# Side-chain replacements in an antibody Fv against excisionase

The target is excisionase: MNNVIQLSPNEWVCESVLIAVTGLKPGTILRARKECWMVGREYIHVSPDGNPKPSSECMYNRKAVDAWVTSMKNKQPG

The starting Fv, with each chain numbered sequentially: VH: QVQLVQSGAEVKKPGASVKVSCKAFGYISLQTYAHWVRQAPGQGLEWVGWIDILEDKTNYAQKFQGRVTMTRDTSISTAYMELSRLRSDDTAVYYCARNAFNSFPLLIWGQGTMVTVSS VL: DIQMTQSPSSVSASVGDRVTIACRASESVIKYLNWYQQRPGKAPQLLIYAADKLESGVPSRFSGSGSGTDFTLTINSLQPEDFATYYCQQDVTRVFTFGGGTKLEIK

In silico complex, binder last:
Amino acid sequence: MNNVIQLSPNEWVCESVLIAVTGLKPGTILRARKECWMVGREYIHVSPDGNPKPSSECMYNRKAVDAWVTSMKNKQPG
Amino acid sequence: QVQLVQSGAEVKKPGASVKVSCKAFGYISLQTYAHWVRQAPGQGLEWVGWIDILEDKTNYAQKFQGRVTMTRDTSISTAYMELSRLRSDDTAVYYCARNAFNSFPLLIWGQGTMVTVSS
Amino acid sequence: DIQMTQSPSSVSASVGDRVTIACRASESVIKYLNWYQQRPGKAPQLLIYAADKLESGVPSRFSGSGSGTDFTLTINSLQPEDFATYYCQQDVTRVFTFGGGTKLEIK
């Protein structure tokens, strides 16, 4: 008996899911947040009290991160 | 329903500094940017920089690096731009603009602040 | 920085005409390209975002197209209120840049 449920990935995912689906390393994600990504596009801070702080946990826009990765295809060395 | 209201016109001498304020009325997420864009008389739009409202990080156009400082006070929903060592070619209307959450175009614009630099 | 080049710098047209304004980026901006209208003495207003998406409340006679480096704003059937200056602007990177503008004048 095969019960297959196909779910569309959530637009916003935690870091562990982002790593799993993109292959990006935690250090790359941190550096991208600091140097390339913009809050509200590739990542967002979330907090249970509804008042996220800069130290609050991040969620990531999987589609925006994929677009960012894809944009590197035309910027390869050599 | 969000409105941005900027401080009034300024007349400054060369070498002085100017600080323009931009107060937001209505709700806007802290996870957005305040941008500053200037326009010299008869000229086009020139992006000056942005400040990340939540993280208090800034990014400035190369032309203004070292002369511009952007700050904000989230308790009064106000962003600031300070431009130092003014010269006559800094004469312009200075606009603040805000993106909305999960959107990056400059959606909401202030009325502009005329800064005149003359001897 | 990504340089944005608009053409033409000005255009004269009549009410009812179709006008096309071009914007070219010095490198790919994907679809992170916005169009703004600025009437004389007023702040700019967003018309088009993400290259081809119409902002809420903007008349359907405005449309955008393009991706990568070449983009077009089209205004079908010009109205008197459309005589203004139009700017493209990229937000693909943290450093935002505007085109030089296109002034649309009544003939």
């Amino acid at each position: 008996m095969n019960n297959v449920i196909q779910l569309s990935p959530n637009e916003w995912v935690c870091e562990s899911v982002l790593i799993a689906v993109t292959g990006l390393k935690p250090g790359t994600i941190l550096r991208a947040r600091k140097e390339c990504w913009m809050v509200g596009r590739e990542y967002i801070h979330v907090s249970p009290d509804g008042n996220p702080k800069p130290s609050s946990e991040c969620m990531y826009n999987r589609k925006a991160v994929d677009a960012w990765v894809t944009s590197m295809k035309n910027k390869q060395p050599g | 329903q969000v409105q941005l209201v900027q401080s009034g016109a300024e007349v400054k001498k060369p070498g002085a500094s100017v600080k323009v304020s931009c107060k937001a009325f209505g709700y806007i997420s802290l996870q957005t940017y305040a941008h500053w864009v200037r326009q010299a008389p008869g000229q086009g739009l020139e992006w000056v920089g942005w400040i990340d409202i939540l993280e208090d990080k800034t990014n400035y156009a190369q032309k203004f690096q070292g002369r511009v400082t952007m700050t904000r006070d989230t308790s009064i929903s106000t962003a600031y731009m300070e431009l130092s060592r003014l010269r006559s070619d800094d004469t312009a209307v200075y606009y603040c603009a805000r993106n909305a959450f999960n959107s990056f175009p400059l959606l909401i614009w202030g009325q502009g602040t005329m800064v005149t630099v003359s001897s | 920085d990504i340089q944005m080049t608009q053409s033409p710098s000005s255009v004269s047209a009549s009410v009812g005409d179709r006008v096309t304004i071009a914007c070219r980026a010095s490198e790919s901006v994907i679809k992170y390209l916005n169009w703004y209208q600025q009437r004389p003495g007023k702040a700019p207003q967003l018309l088009i975002y993400a290259a081809d998406k119409l902002e809420s409340g903007v008349p359907s006679r405005f449309s955008g197209s393009g991706s990568g480096t070449d983009f077009t704003l089209t205004i079908n059937s010009l109205q008197p209120e459309d005589f203004a200056t139009y700017y493209c602007q990229q937000d693909v990177t943290r450093v935002f840049t505007f085109g030089g503008g296109t002034k649309l004048e009544i003939k």

All structures and binding effects here are computed estimates that await experimental confirmation.

## Round 1. Heavy position 102

Our calculations indicate that N to Y at heavy position 102 disfavors complex formation. In the starting design, our first template, this CDR-H3 asparagine only grazes target W12 and G40. The tyrosine variant cannot be placed reliably, so its contacts are unknown, though the rigid ring may be too large for the space. The template keeps N102.

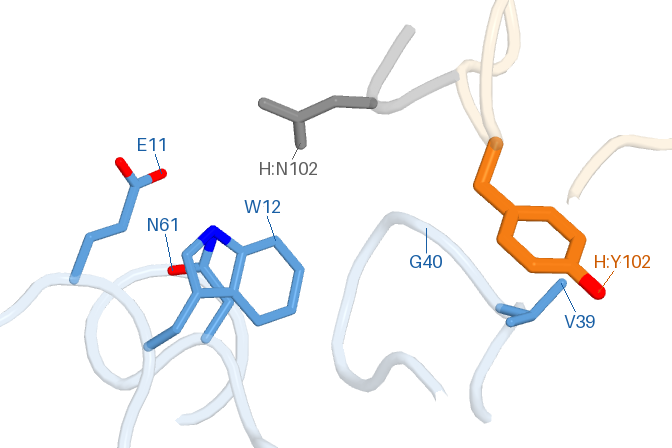
N (gray) to Y (orange) at heavy position 102, overlaid on the template's pose, with target residues including W12 and G40 in blue. Each close-up shows one of several predicted models, with close polar atoms joined by dashes; only those that persist from model to model count as bonds in the text.

## Round 2. Heavy positions 54 and 101

It seems that L to D at heavy position 54, together with F to W at heavy position 101, is highly unfavorable to predicted binding. In the template, heavy L54 rests against target H45, K53 and P54, while heavy F101 covers target I44.

The variant yields no dependable structure of the complex. Aspartate puts a charge where a nonpolar side chain packs, and tryptophan needs more room than phenylalanine. Either could be responsible, and neither is kept.

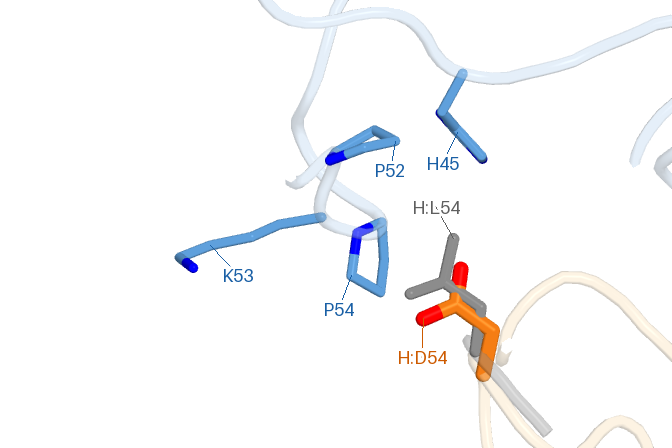
L to D at heavy position 54, with target H45, P52, K53 and P54.

## Round 3. Heavy position 50

With W to Q at heavy position 50, modelled binding holds steady. The CDR-H2 tryptophan lies against target M38, whereas glutamine makes no lasting contact. Several other binder residues also touch target M38, which may make this ring dispensable. The template retains W50.

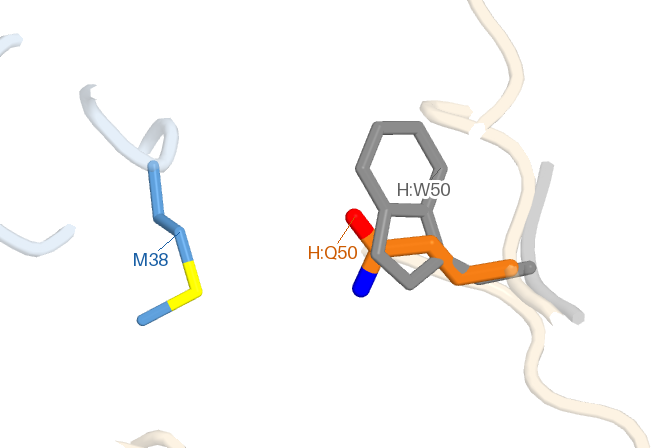
W to Q at heavy position 50, with target M38.

## Round 4. Heavy position 102

Our calculations indicate that N to L at heavy position 102 favors complex formation. Where asparagine only brushes target W12 and G40, leucine settles against both. A nonpolar side chain plausibly suits the indole ring and the surface that glycine leaves open. Since tyrosine fares poorly here, size and shape appear to matter too. Heavy L102 enters the template.

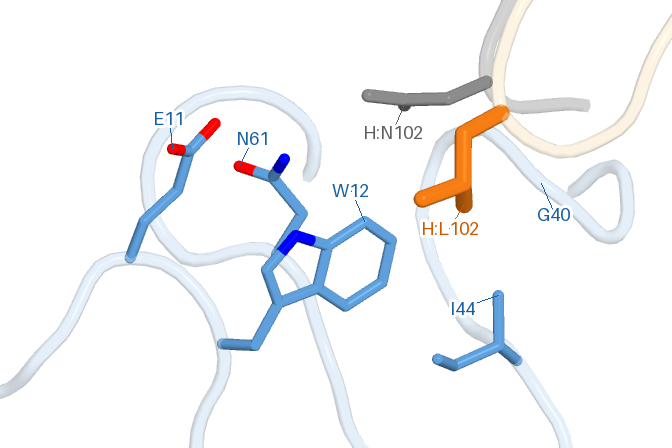
N to L at heavy position 102, with target E11, W12, G40, I44 and N61.

## Round 5. Heavy position 31

Placed in the template, Q to W at heavy position 31 appears strongly unfavorable to predicted binding. The CDR-H1 glutamine contacts target V39 and H45 and forms a hydrogen bond with the H45 backbone. The variant's pose is uncertain, but a bulky indole is unlikely to reproduce the bonding geometry of a slender amide. Heavy Q31 stays.

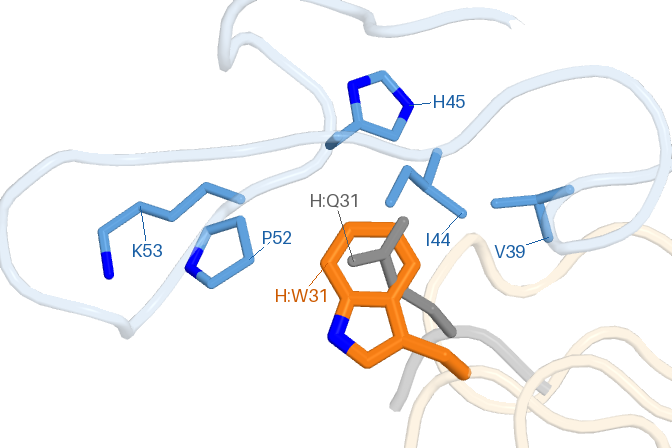
Q to W at heavy position 31, with target V39, I44, H45, P52 and K53.

## Round 6. Heavy position 52

With D to F at heavy position 52, binding is about level in the model. Aspartate scarcely reaches target V39, while phenylalanine packs against it. Nearby, heavy E55 gains contact with target P54 but loses its hydrogen bonds to target Y43 and H45. The added packing and lost bonds may cancel out. The template is unchanged.

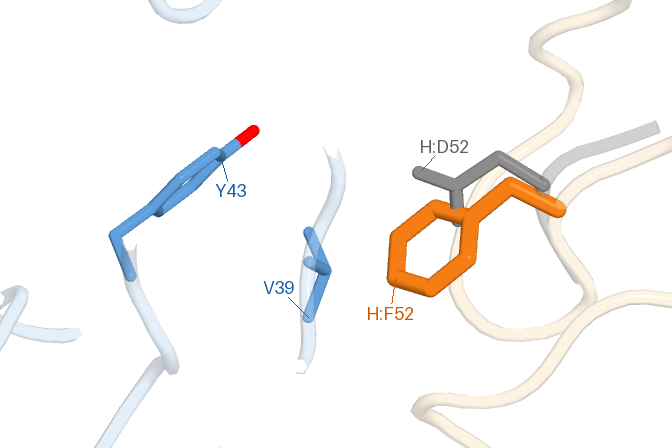
D to F at heavy position 52, with target V39 and Y43.

## Round 7. Heavy position 31 and light position 94

Our calculations indicate that Q to V at heavy position 31, combined with R to K at light position 94, greatly disfavors complex formation. In the template, light R94 of CDR-L3 hydrogen-bonds to the target backbone from R33 through W37, at the end of a helix, and lies against E35, C36 and M38.

No trustworthy pose emerges for the variant. Lysine keeps the charge but lacks arginine's broad array of hydrogen-bond donors, and valine's side chain cannot bond to the target H45 backbone. The two effects cannot be separated, and both replacements are dropped.

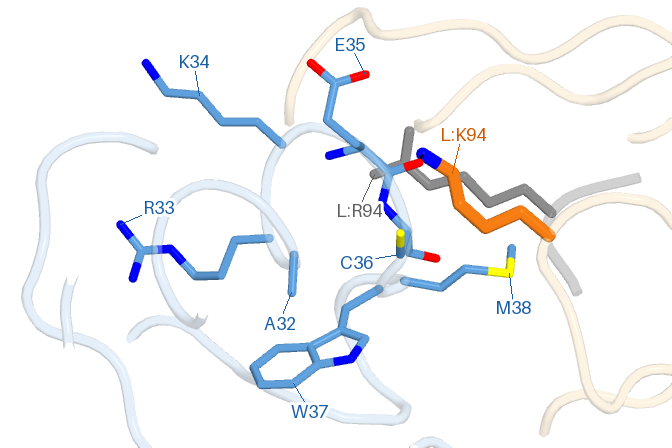
R to K at light position 94, with target A32 through M38.

## Round 8. Heavy position 52 and light position 96

It seems that D to A at heavy position 52, paired with F to M at light position 96, is favorable to predicted binding. Alanine gives up aspartate's faint contact with target V39, methionine touches target M38 as phenylalanine does, and heavy E55 gains packing against target Y43.

Removing a charge near heavy E55 may help it settle, or flexible methionine may fit the target better. Neither replacement is tested alone, so the gain belongs to the pair, and both join the template.

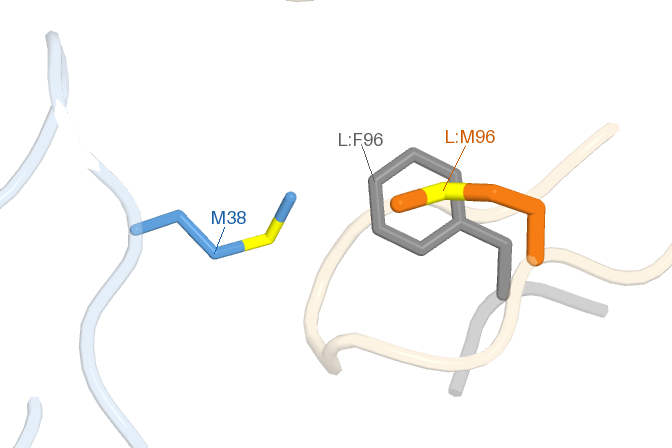
F to M at light position 96, with target M38.

## Round 9. Light positions 91 and 94

With D to T at light position 91 and R to S at light position 94, modelled binding drops sharply. Light D91 bonds through its own backbone to target R41, while light R94 holds the target backbone from R33 through W37.

The variant's contacts cannot be assigned with confidence. Serine is probably too short to stand in for arginine, and threonine removes a negative charge beside target R41. The template keeps both original residues.

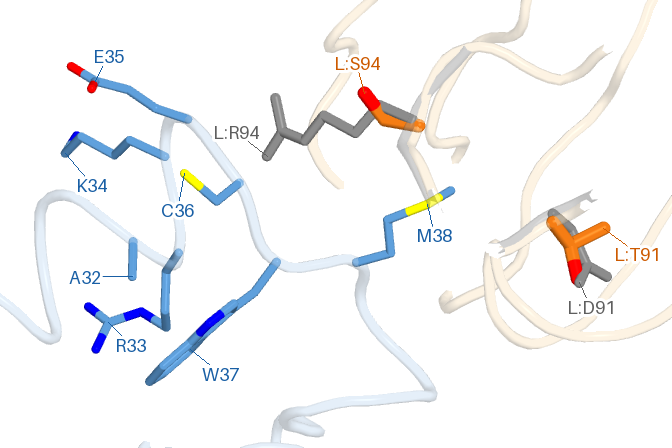
R to S at light position 94 and D to T at light position 91, overlaid on the template's pose, with target A32 through M38.

## Round 10. Heavy positions 31 and 33

Our calculations indicate that Q to W at heavy position 31, with Y to M at heavy position 33, strongly disfavors complex formation. Tryptophan retains contact with target V39, I44 and H45 and adds P52, but the bond to the H45 backbone disappears. Methionine still touches target M38 but loses tyrosine's packing and backbone hydrogen bond at V39. Light R94 also releases the backbone of target R33 and C36.

Extra nonpolar contact apparently fails to repay the lost hydrogen bonds. Neither replacement is carried forward.

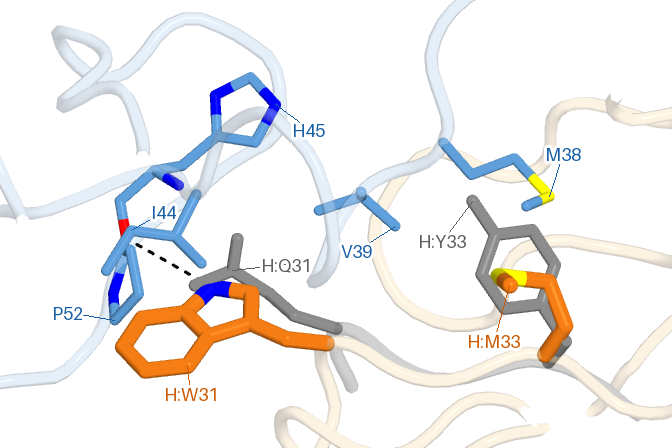
Q to W at heavy position 31 and Y to M at heavy position 33, with target M38, V39, I44, H45 and P52.

## Round 11. Heavy position 104

Placed in the template, F to L at heavy position 104 appears favorable to predicted binding. Both versions of this CDR-H3 residue lie against target M38 and R41. Elsewhere, heavy L54 now reaches target P52, while light R94 loses its bond to the target C36 backbone and light M96 leaves target M38.

The smaller side chain may let the interface reseat, although the contacts do not clearly explain the gain. Heavy L104 enters the template.

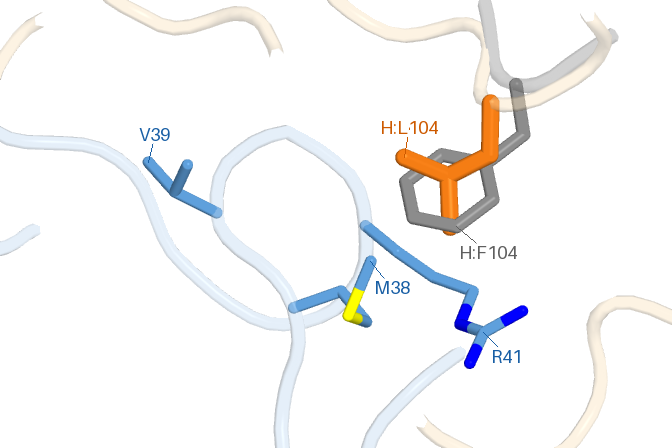
F to L at heavy position 104, with target M38, V39 and R41.

## Round 12. Light position 53

With K to N at light position 53, computed binding holds steady. Neither side chain at this CDR-L2 site keeps contact with the target. Heavy L54 loses touch with target P52 at no evident cost. The template retains light K53.

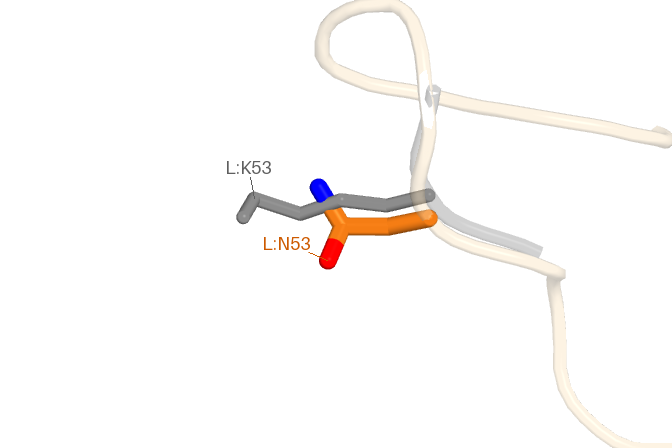
K to N at light position 53, with no target residue near enough to show.

## Round 13. Heavy position 33

Our calculations indicate that Y to W at heavy position 33 disfavors complex formation. Like tyrosine, tryptophan packs against target M38 and V39 and bonds to the V39 backbone. Heavy W50, however, loses contact with target M38.

That loss is tolerated in round 3, so the contacts leave the result partly unexplained. The larger ring may crowd its neighbors. Heavy Y33 stays.

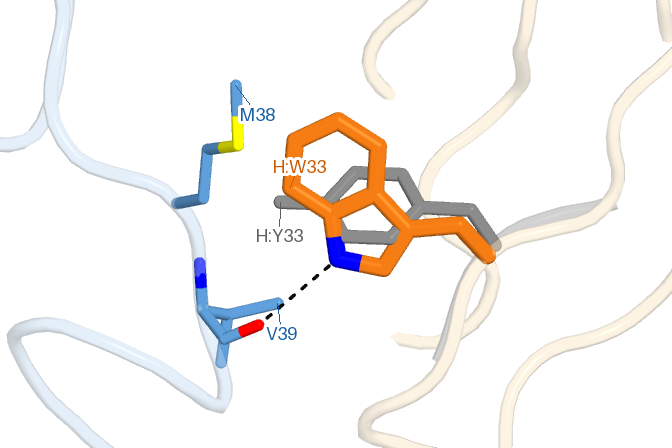
Y to W at heavy position 33, with target M38 and V39.

## Round 14. Heavy position 105

It seems that P to D at heavy position 105 is inconsequential for predicted binding. Although the site lies in CDR-H3, neither proline nor aspartate engages the target consistently, which probably explains the tolerance. The template keeps P105.

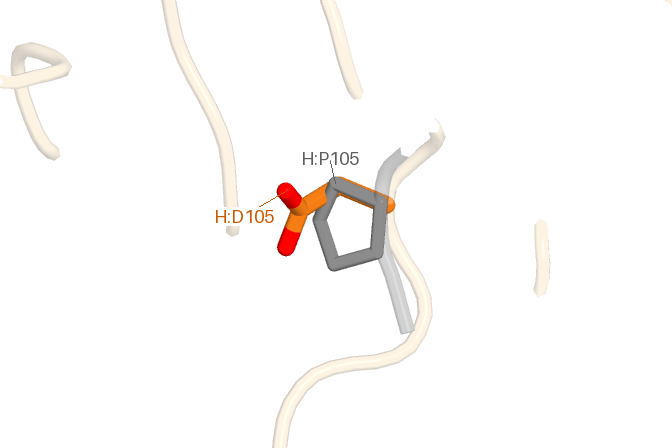
P to D at heavy position 105, with no target residue close enough to draw.

## Round 15. Heavy position 33

With Y to N at heavy position 33, binding drops in the model. Asparagine only skims target V39, giving up tyrosine's packing against M38 and V39 and its bond to the V39 backbone. Heavy L54 also slips from target P52. Asparagine can form hydrogen bonds but presumably lacks the reach here. The template keeps Y33.

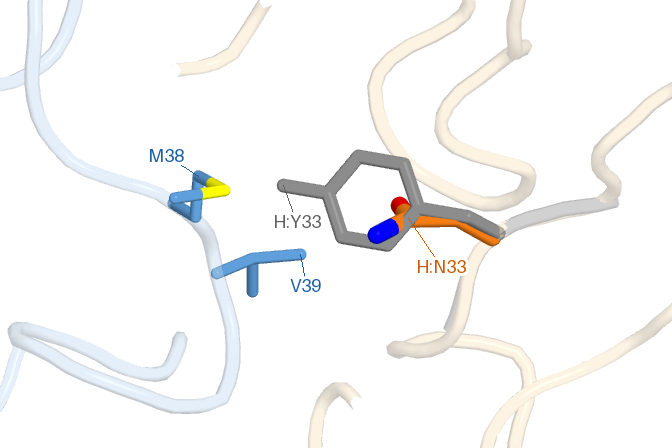
Y to N at heavy position 33, with target M38 and V39.

## The final design and what the target asks of a binder

The best design in the series is the template from round 11, which is predicted to bind far better than the start. It carries heavy A52, L102 and L104 together with light M96.

Its sequence: VH: QVQLVQSGAEVKKPGASVKVSCKAFGYISLQTYAHWVRQAPGQGLEWVGWIAILEDKTNYAQKFQGRVTMTRDTSISTAYMELSRLRSDDTAVYYCARNAFLSLPLLIWGQGTMVTVSS VL: DIQMTQSPSSVSASVGDRVTIACRASESVIKYLNWYQQRPGKAPQLLIYAADKLESGVPSRFSGSGSGTDFTLTINSLQPEDFATYYCQQDVTRVMTFGGGTKLEIK

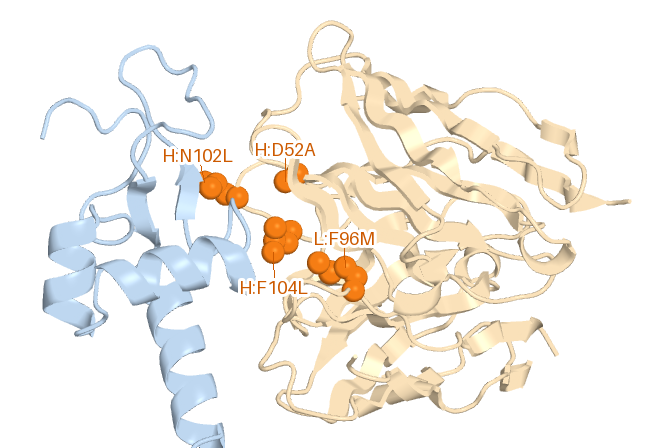
The final complex, with the target in pale blue, the binder in pale orange and the side chains that differ from the start as orange spheres.

The predictions favor a binder that hydrogen-bonds to the target's exposed backbone. Heavy Q31 does so at target H45, heavy Y33 at V39, and light R94 at R33, K34 and W37. Every variant that alters one of these binder residues fares worse, although light R94 is never replaced alone.

Around these bonds, the predictions favor moderately sized nonpolar side chains: leucine at heavy 102 against target W12 and G40, and at heavy 104 against M38 and R41. They also support keeping heavy L54 against target H45 and the P52 to P54 loop, with heavy F101 against I44. Heavy A52 and light M96 are favored as a pair.

Polar contacts complete the modelled interface, though their individual worth is untested. Heavy E55 bonds to target Y43 and H45, heavy K57 reaches the target R33 backbone, and light D91 and E27 form salt bridges with target R41 and K75, respectively.

The predictions argue against tryptophan at heavy 31 or 33, tyrosine at heavy 102, and a short side chain such as asparagine at heavy 33. They favor added packing where it fits the available space and leaves the main backbone hydrogen bonds in place.